# Nanobody design against a Pim-2-like kinase

The target is serine/threonine-protein kinase pim-2-like from Scleractinia.

Target sequence: MTPFPGAKIYSAPEALTGNQTVKVDVYSFGVLLCEICIGKLPDPERRTQQVFMVTNRVIRALIRGCLHPDPTARPSMADIIRELEKGV

Starting nanobody, numbered sequentially rather than by an antibody scheme: QVQLQESGGGLVQAGGSLRLSCAASGYTVSTNSMGWYRQAPGKEREFVAAINSRGNTLYADSVKGRFTISRDNAKNTVYLQMNSLKPEDTAVYYCAAFTSGGTFSLYWGQGTQVTVSS

Folding the sequences together gives this model.
Amino acid sequence: MTPFPGAKIYSAPEALTGNQTVKVDVYSFGVLLCEICIGKLPDPERRTQQVFMVTNRVIRALIRGCLHPDPTARPSMADIIRELEKGV
Amino acid sequence: QVQLQESGGGLVQAGGSLRLSCAASGYTVSTNSMGWYRQAPGKEREFVAAINSRGNTLYADSVKGRFTISRDNAKNTVYLQMNSLKPEDTAVYYCAAFTSGGTFSLYWGQGTQVTVSS
């Protein structure tokens, strides 16, 4: 069983080393949010550039939080949903 | 107006299968991203699966290999095929529509109950 190749473009860095918590899903969701906002396929080599293309400051900050290198610094999925429901 | 209607939930034995459907109106499935989330009693809503406009899919680790998200652009509908169901999959399942433009918007359906008995 191998992961779908396109799925790696959403993967948290620690998922590649076998350290998997629910926070890997938060990272992947952050990548998805960025893709939705900018309309471009995620590029792991251009992550910072793509995040800067997100013009809404509140959404950009949320995405940066989701993509934090330290999984413990990332928001919970509940926090993310609550922010999005505020209509940002 | 975006409206999302989930269907296909129900009671199923552990190891069984269900297929959820999410029919969309006011929103074009083929050019946008769609997702599935779930919320078990007393727990926070969690991500399950998503599909983008290019057909690329993303799954939560807890459902990989058991759940498949797909879409039918002609019916403007997104599906979640759930196989090898476990009692911990018991939850209300919500379809979600994500829109972009200048601002991000998130729309939810009303949910469909899935109950997996042991």

All structures and effects described here are computed predictions about the binding interface, not measurements.

## The loops around target Ile36

The first candidate makes the replacements Ser33Ile in the binder's CDR1 and Thr99Met in CDR3. Ser33 rests on target Ile36, which Thr99 only grazes. Computed binding goes down, and no reliable pose emerges. The larger side chains may crowd this spot.

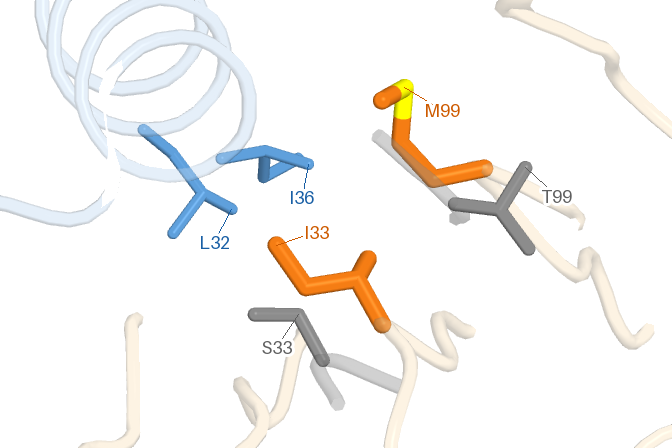
Ser33Ile and Thr99Met near target Leu32 and Ile36, with old side chains gray, new ones orange and target residues blue. Dashes in these pictures mark polar contacts in a single prediction; the text counts only contacts that most of the models share.

The next candidate carries Ser100Ile and Leu106Tyr in CDR3, where the old residues touch target Ile36 and Leu84, respectively. It is predicted to bind more weakly. Its placement is uncertain, so contacts cannot explain the loss.

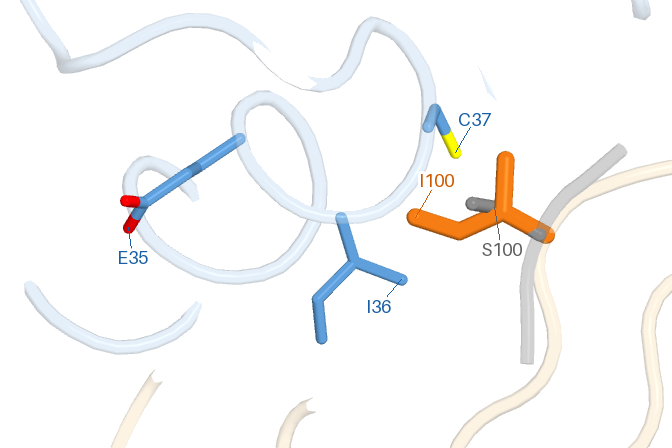
Ser100Ile, laid onto the earlier pose, beside target Glu35, Ile36 and Cys37.

Arg54Tyr and Leu58Ile in CDR2 come with Thr103Ile in CDR3. Arg54 forms a salt bridge with target Glu35, Leu58 lies against target Tyr10, Ser28 and Leu32, and Thr103 brushes target Val88. Computed binding holds steady, and the starting design stays. Ile58 keeps the same partners, while Tyr54 meets target Leu41 and Ile103 packs against Val88. The new packing may offset the lost salt bridge.

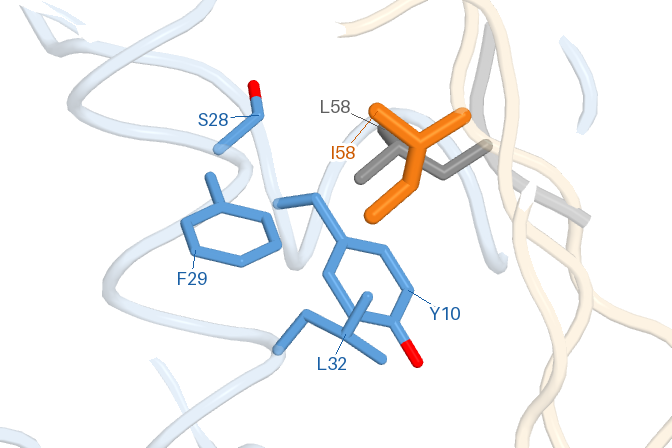
Leu58Ile beside target Tyr10, Ser28, Phe29 and Leu32.

## CDR3 and the target's nonpolar patch

Tyr59Leu in CDR2 is combined with Ser100Tyr and Phe104Leu in CDR3. Tyr59 skims target Asp25, Ser100 touches target Ile36, and Phe104 covers target Leu33, Ile36, Cys37, Ile59 and Leu84. This candidate is predicted to bind more tightly and becomes the best design so far.

Leu104 retains target Leu33, Ile59 and Leu84 and adds a backbone hydrogen bond with target Val88. Tyr100 takes over target Cys37, while binder Leu59 makes no lasting contact. Binder Asp61 also loses its unfavorable closeness to target Asp25. The smaller leucine may let CDR3 settle closer, though no replacement can be credited alone.

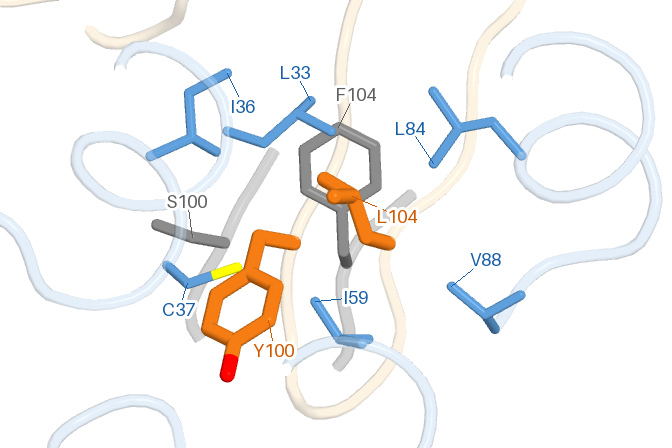
Phe104Leu and Ser100Tyr among target Leu33, Ile36, Cys37, Ile59, Leu84 and Val88.

Three CDR3 replacements follow: Phe98Asp, Leu104Phe and Leu106Phe. Phe98 sits on target Phe29, Leu33 and Ile36, Leu104 occupies the site just described, and Leu106 touches target Leu84. Computed binding goes down, with no dependable pose. Burying aspartate's charge against nonpolar side chains is probably costly, and the added rings may fit poorly.

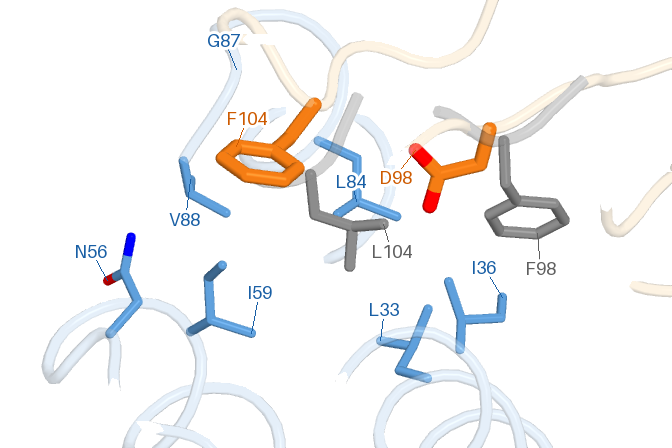
Leu104Phe and Phe98Asp, laid onto the earlier pose, near target Leu33, Ile36, Ile59 and Leu84.

## CDR2 and the Tyr10 and Glu35 edge

In CDR2, Asn52Thr replaces a hydrogen-bond partner of target Glu35, and Leu58Ile changes the residue against target Tyr10, Ser28 and Leu32. Computed binding goes up, and both replacements are carried forward. Thr52 packs against Tyr10 and Glu35, Ile58 keeps Tyr10 and Leu32, and binder Arg54 regains its salt bridge with Glu35. Compact, branched side chains may suit this edge. Ile58 appeared earlier in a neutral combination, which hints that threonine matters but does not isolate it.

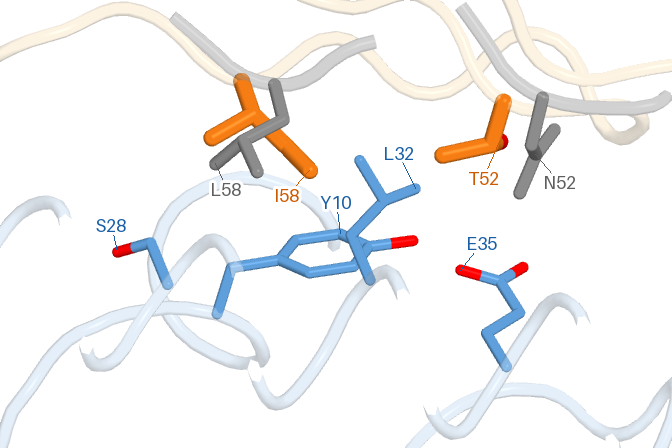
Leu58Ile and Asn52Thr beside target Tyr10, Ser28, Leu32 and Glu35.

Ile58Phe, Phe98Asp and Thr103Met alter residues that touch, in turn, target Tyr10 and Leu32, the patch around target Phe29, and target Val88. The candidate is predicted to bind much more weakly and cannot be placed with confidence. Asp98 is again a plausible cause, although it is never tested alone.

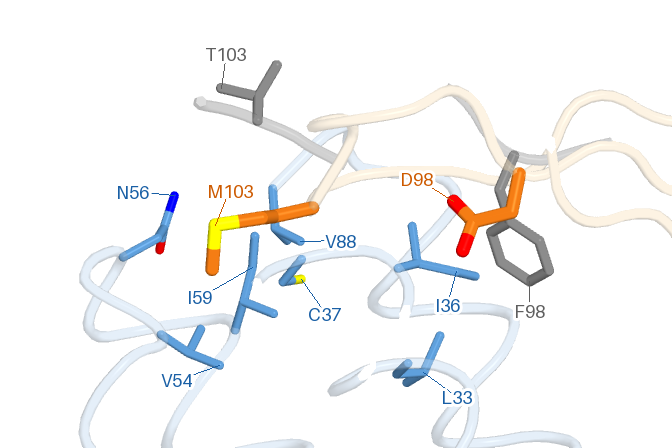
Phe98Asp and Thr103Met, laid onto the earlier pose, near target Leu33, Ile36, Ile59 and Val88.

Next come Arg54Glu and Asn56Gly in CDR2. Besides pairing with target Glu35, Arg54 hydrogen-bonds to the backbone of target Gly39 and lies along target Lys40 and Leu41. Binder Asn56 only brushes target Tyr10 and nearby residues. Computed binding goes down. Glu54 touches Glu35 and Leu41 without arginine's polar bonds, and Gly56 makes little contact. Placing one carboxylate beside another probably contributes.

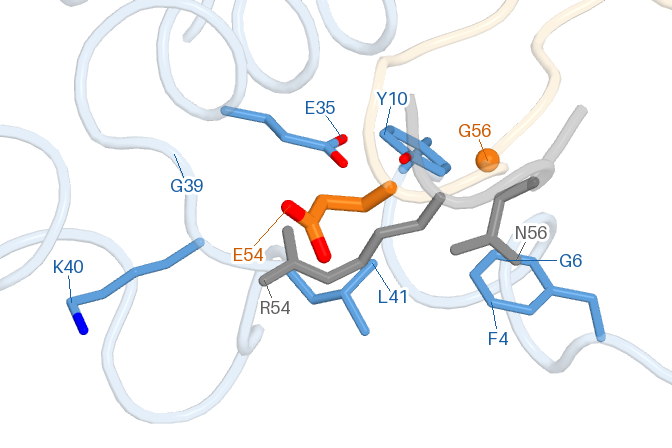
Arg54Glu and Asn56Gly near target Tyr10, Glu35, Gly39, Lys40 and Leu41.

## CDR3 and the target's C-terminal end

Gly102Ile and Thr103Val change CDR3 where the Gly102 backbone hydrogen-bonds to target Asn56 and Thr103 touches target Val88. Computed binding is essentially unchanged, so neither is kept. Ile102 has no steady partner, while Val103 preserves the Val88 contact. The lost hydrogen bond seems dispensable.

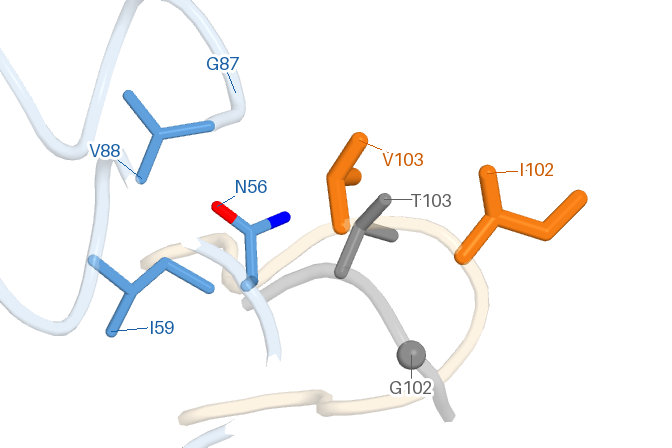
Thr103Val and Gly102Ile near target Asn56, Ile59, Gly87 and Val88.

Phe98Ile and Leu106Ile replace the CDR3 residues lying on target Phe29, Leu33 and Ile36 and on target Leu84, respectively. This candidate is predicted to bind much more tightly and becomes the best design so far.

Ile98 keeps all of phenylalanine's partners. Ile106 packs against target Leu84 and Glu85 and forms a backbone hydrogen bond with Leu84. Binder Leu104 now reaches target Cys37, although Gly102 loses its hydrogen bond. Isoleucine is nonpolar and favors an extended backbone, so the pair may seat the loop more snugly.

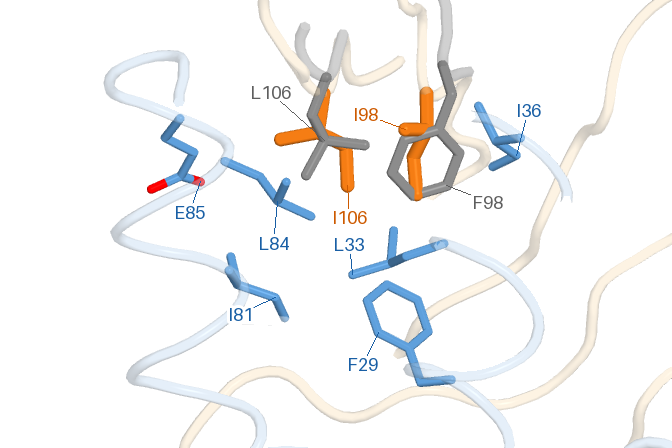
Phe98Ile and Leu106Ile against target Phe29, Leu33, Ile36, Ile81, Leu84 and Glu85.

## The CDR2 edge and the CDR3 core

Arg54Lys changes the partner of target Glu35, and Leu104Asn changes the residue nestled among target Leu33, Cys37, Ile59 and Leu84. Computed binding goes down sharply. Lys54 keeps only target Leu41, Asn104 makes no stable contact, and the backbone bonds to target Val88 and Leu84 disappear. A polar amide is probably a poor substitute for leucine in this greasy site.

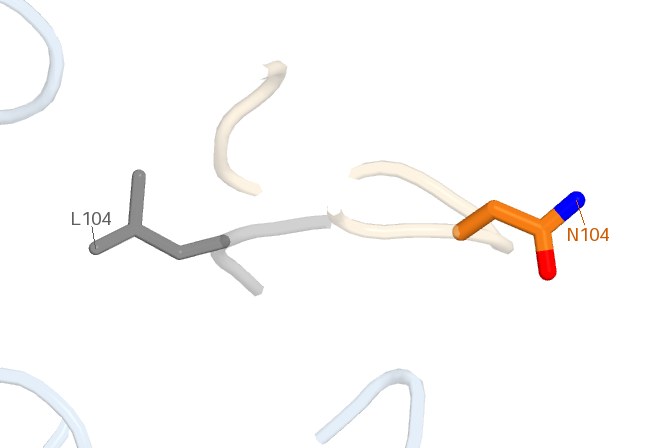
Leu104Asn, with the old binder laid onto the new pose and no target residue close enough to be drawn.

Thr52Lys, Arg54Gly and Asn56Phe rework CDR2, where Thr52 and Arg54 meet target Glu35 and binder Asn56 rests on target Tyr10. The candidate is predicted to bind far more weakly. Lys52 gains a salt bridge with Glu35 and a hydrogen bond to Tyr10, and Phe56 reaches target Leu41. However, Gly54 has no steady contact and Ile106 loses its backbone bond. The new bonds apparently fail to repay these losses.

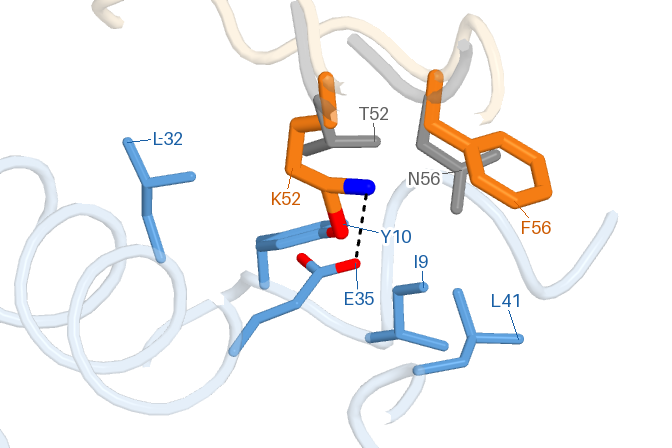
Thr52Lys and Asn56Phe near target Ile9, Tyr10, Leu32, Glu35 and Leu41.

Thr52Arg, Gly102Met and Thr103Trp enlarge residues that respectively touch target Glu35, graze target Asn56, Ile59 and Val88, and pack against Val88. Computed binding goes down steeply, leaving no trustworthy pose. Crowding is possible at either loop.

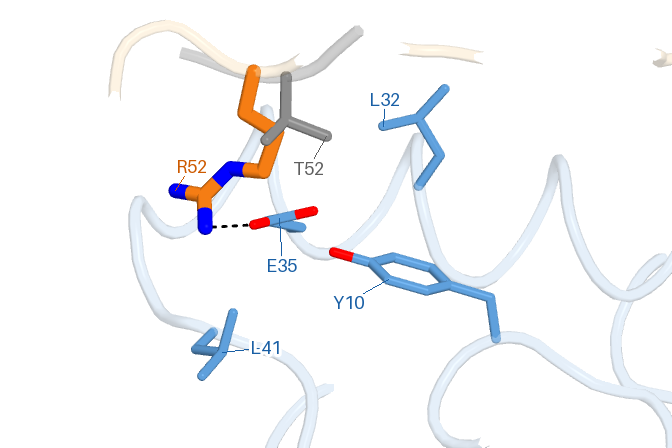
Thr52Arg beside target Tyr10, Leu32, Glu35 and Leu41.

Gly102Met is then paired with Leu104Phe, changing a marginal contact and the leucine in the nonpolar patch. The result is predicted to bind much more weakly. Met102 finds no lasting partner. Phe104 adds packing with target Ile36 and Val88, but binder Tyr100 loses target Ile59 and Ile106 loses its backbone bond. The ring may displace its neighbors, so broader contact need not mean a better fit.

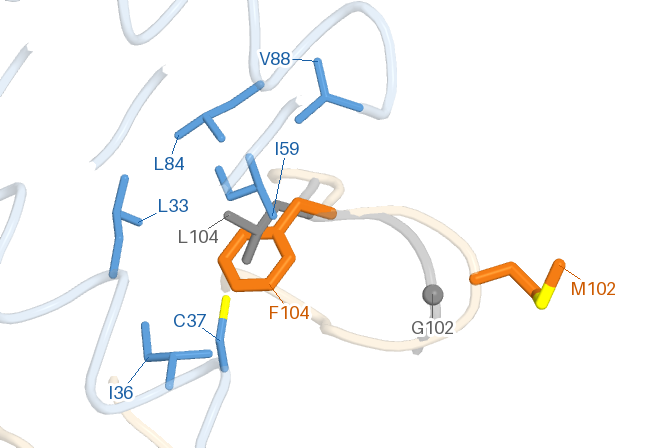
Leu104Phe and Gly102Met near target Leu33, Ile36, Cys37, Ile59, Leu84 and Val88.

Another candidate combines Arg54Lys, at the Glu35 salt bridge, with Leu59Asn, which barely reaches target Asp25. Computed binding stays level, and the best design so far stands. Lys54 again touches only target Leu41, and Asn59 remains peripheral. The salt bridge thus appears optional, pointing to Asn104 as the main cause of the earlier loss with Lys54.

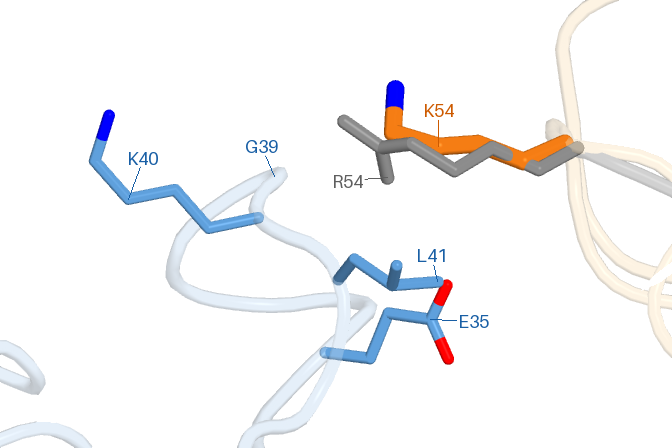
Arg54Lys beside target Glu35, Gly39, Lys40 and Leu41.

## Binder position 106 and the interface rim

Leu59Val, near target Asp25, accompanies Tyr100Ser and Ile106Asn. Tyr100 covers target Cys37 and Ile59, and Ile106 lies on target Leu84 and Glu85. Computed binding goes down markedly, and the pose is unresolved. The smaller or more polar CDR3 residues probably give up useful packing.

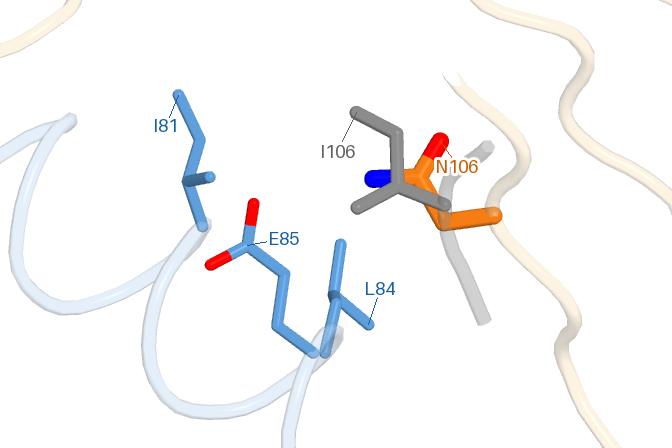
Ile106Asn near target Ile81, Leu84 and Glu85.

Ile58His, Thr103Ile and Ile106Pro alter contacts with target Tyr10 and Leu32, Val88, and Leu84 and Glu85, respectively. This candidate is predicted to bind far more weakly, without a credible pose. Proline lacks a backbone NH and may disrupt the pairing with Leu84, while histidine may suit the Leu32 surface poorly.

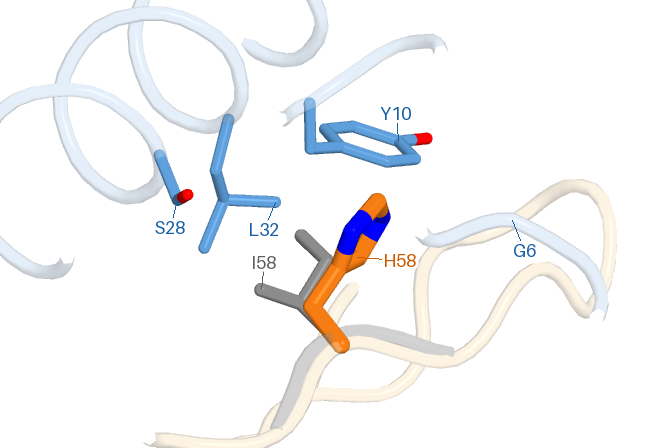
Ile58His, laid onto the earlier pose, near target Gly6, Tyr10, Ser28 and Leu32.

Thr57Ile in CDR2 and Ser105Asp in CDR3 change residues that skim target Pro5, Gly6, Ala7 and Tyr10, and target Leu84 and Gly87. Computed binding barely moves, and neither is adopted. Both new residues remain marginal, which may explain the tolerance despite shifts nearby, including loss of the Ile106 backbone bond.

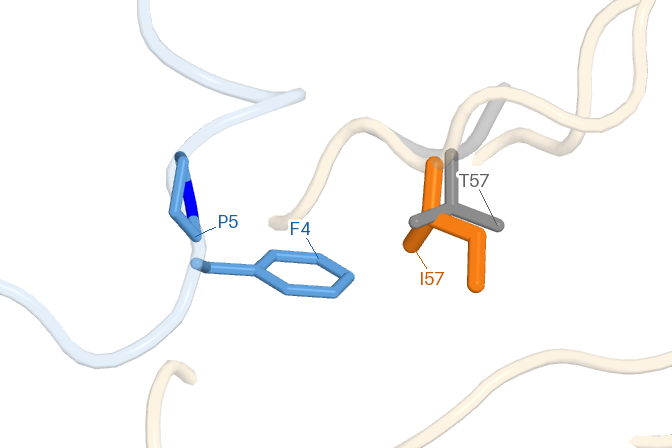
Thr57Ile near target Phe4 and Pro5.

## What the target favors

The best design overall carries Asn52Thr, Leu58Ile, Tyr59Leu, Phe98Ile, Ser100Tyr, Phe104Leu and Leu106Ile. It has a confidently modelled interface and is predicted to bind much more tightly than the start.

Final sequence: QVQLQESGGGLVQAGGSLRLSCAASGYTVSTNSMGWYRQAPGKEREFVAAITSRGNTILADSVKGRFTISRDNAKNTVYLQMNSLKPEDTAVYYCAAITYGGTLSIYWGQGTQVTVSS

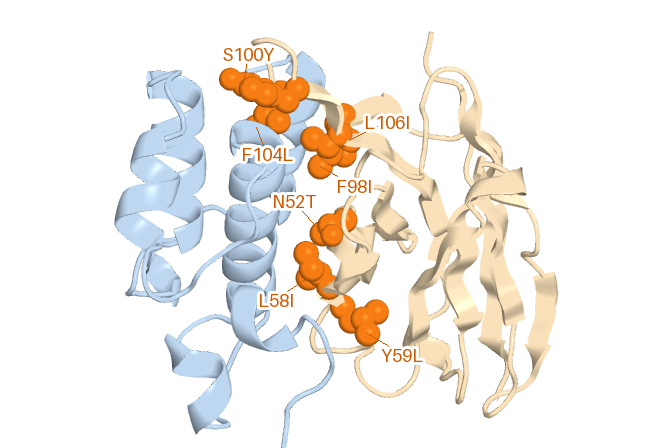
The final complex, with the target pale blue, the binder pale orange and side chains that differ from the start as orange spheres.

The predictions favor aliphatic side chains on the target's nonpolar helical surface. Binder Ile98 covers target Phe29, Leu33 and Ile36, Leu104 sits among target Leu33, Cys37, Ile59 and Leu84, and Ile106 meets target Leu84 and Glu85. Binder Tyr100 adds cover over Cys37 and Ile59, and backbone bonds reach target Leu84 and Val88. Framework residues Tyr37, Phe47 and Trp108, never varied, extend the packing across target Phe29, Met77 and Ile81.

At the target's Tyr10 and Glu35 edge, the predictions favor compact Thr52 and Ile58. Binder position 54 accepts arginine, lysine or tyrosine, all able to reach target Leu41. Changes to avoid, judging from combined replacements, are charged or polar residues at binder positions 98, 104 and 106, rings at 58, 104 and 106, long basic residues at 52, and glutamate or glycine at 54.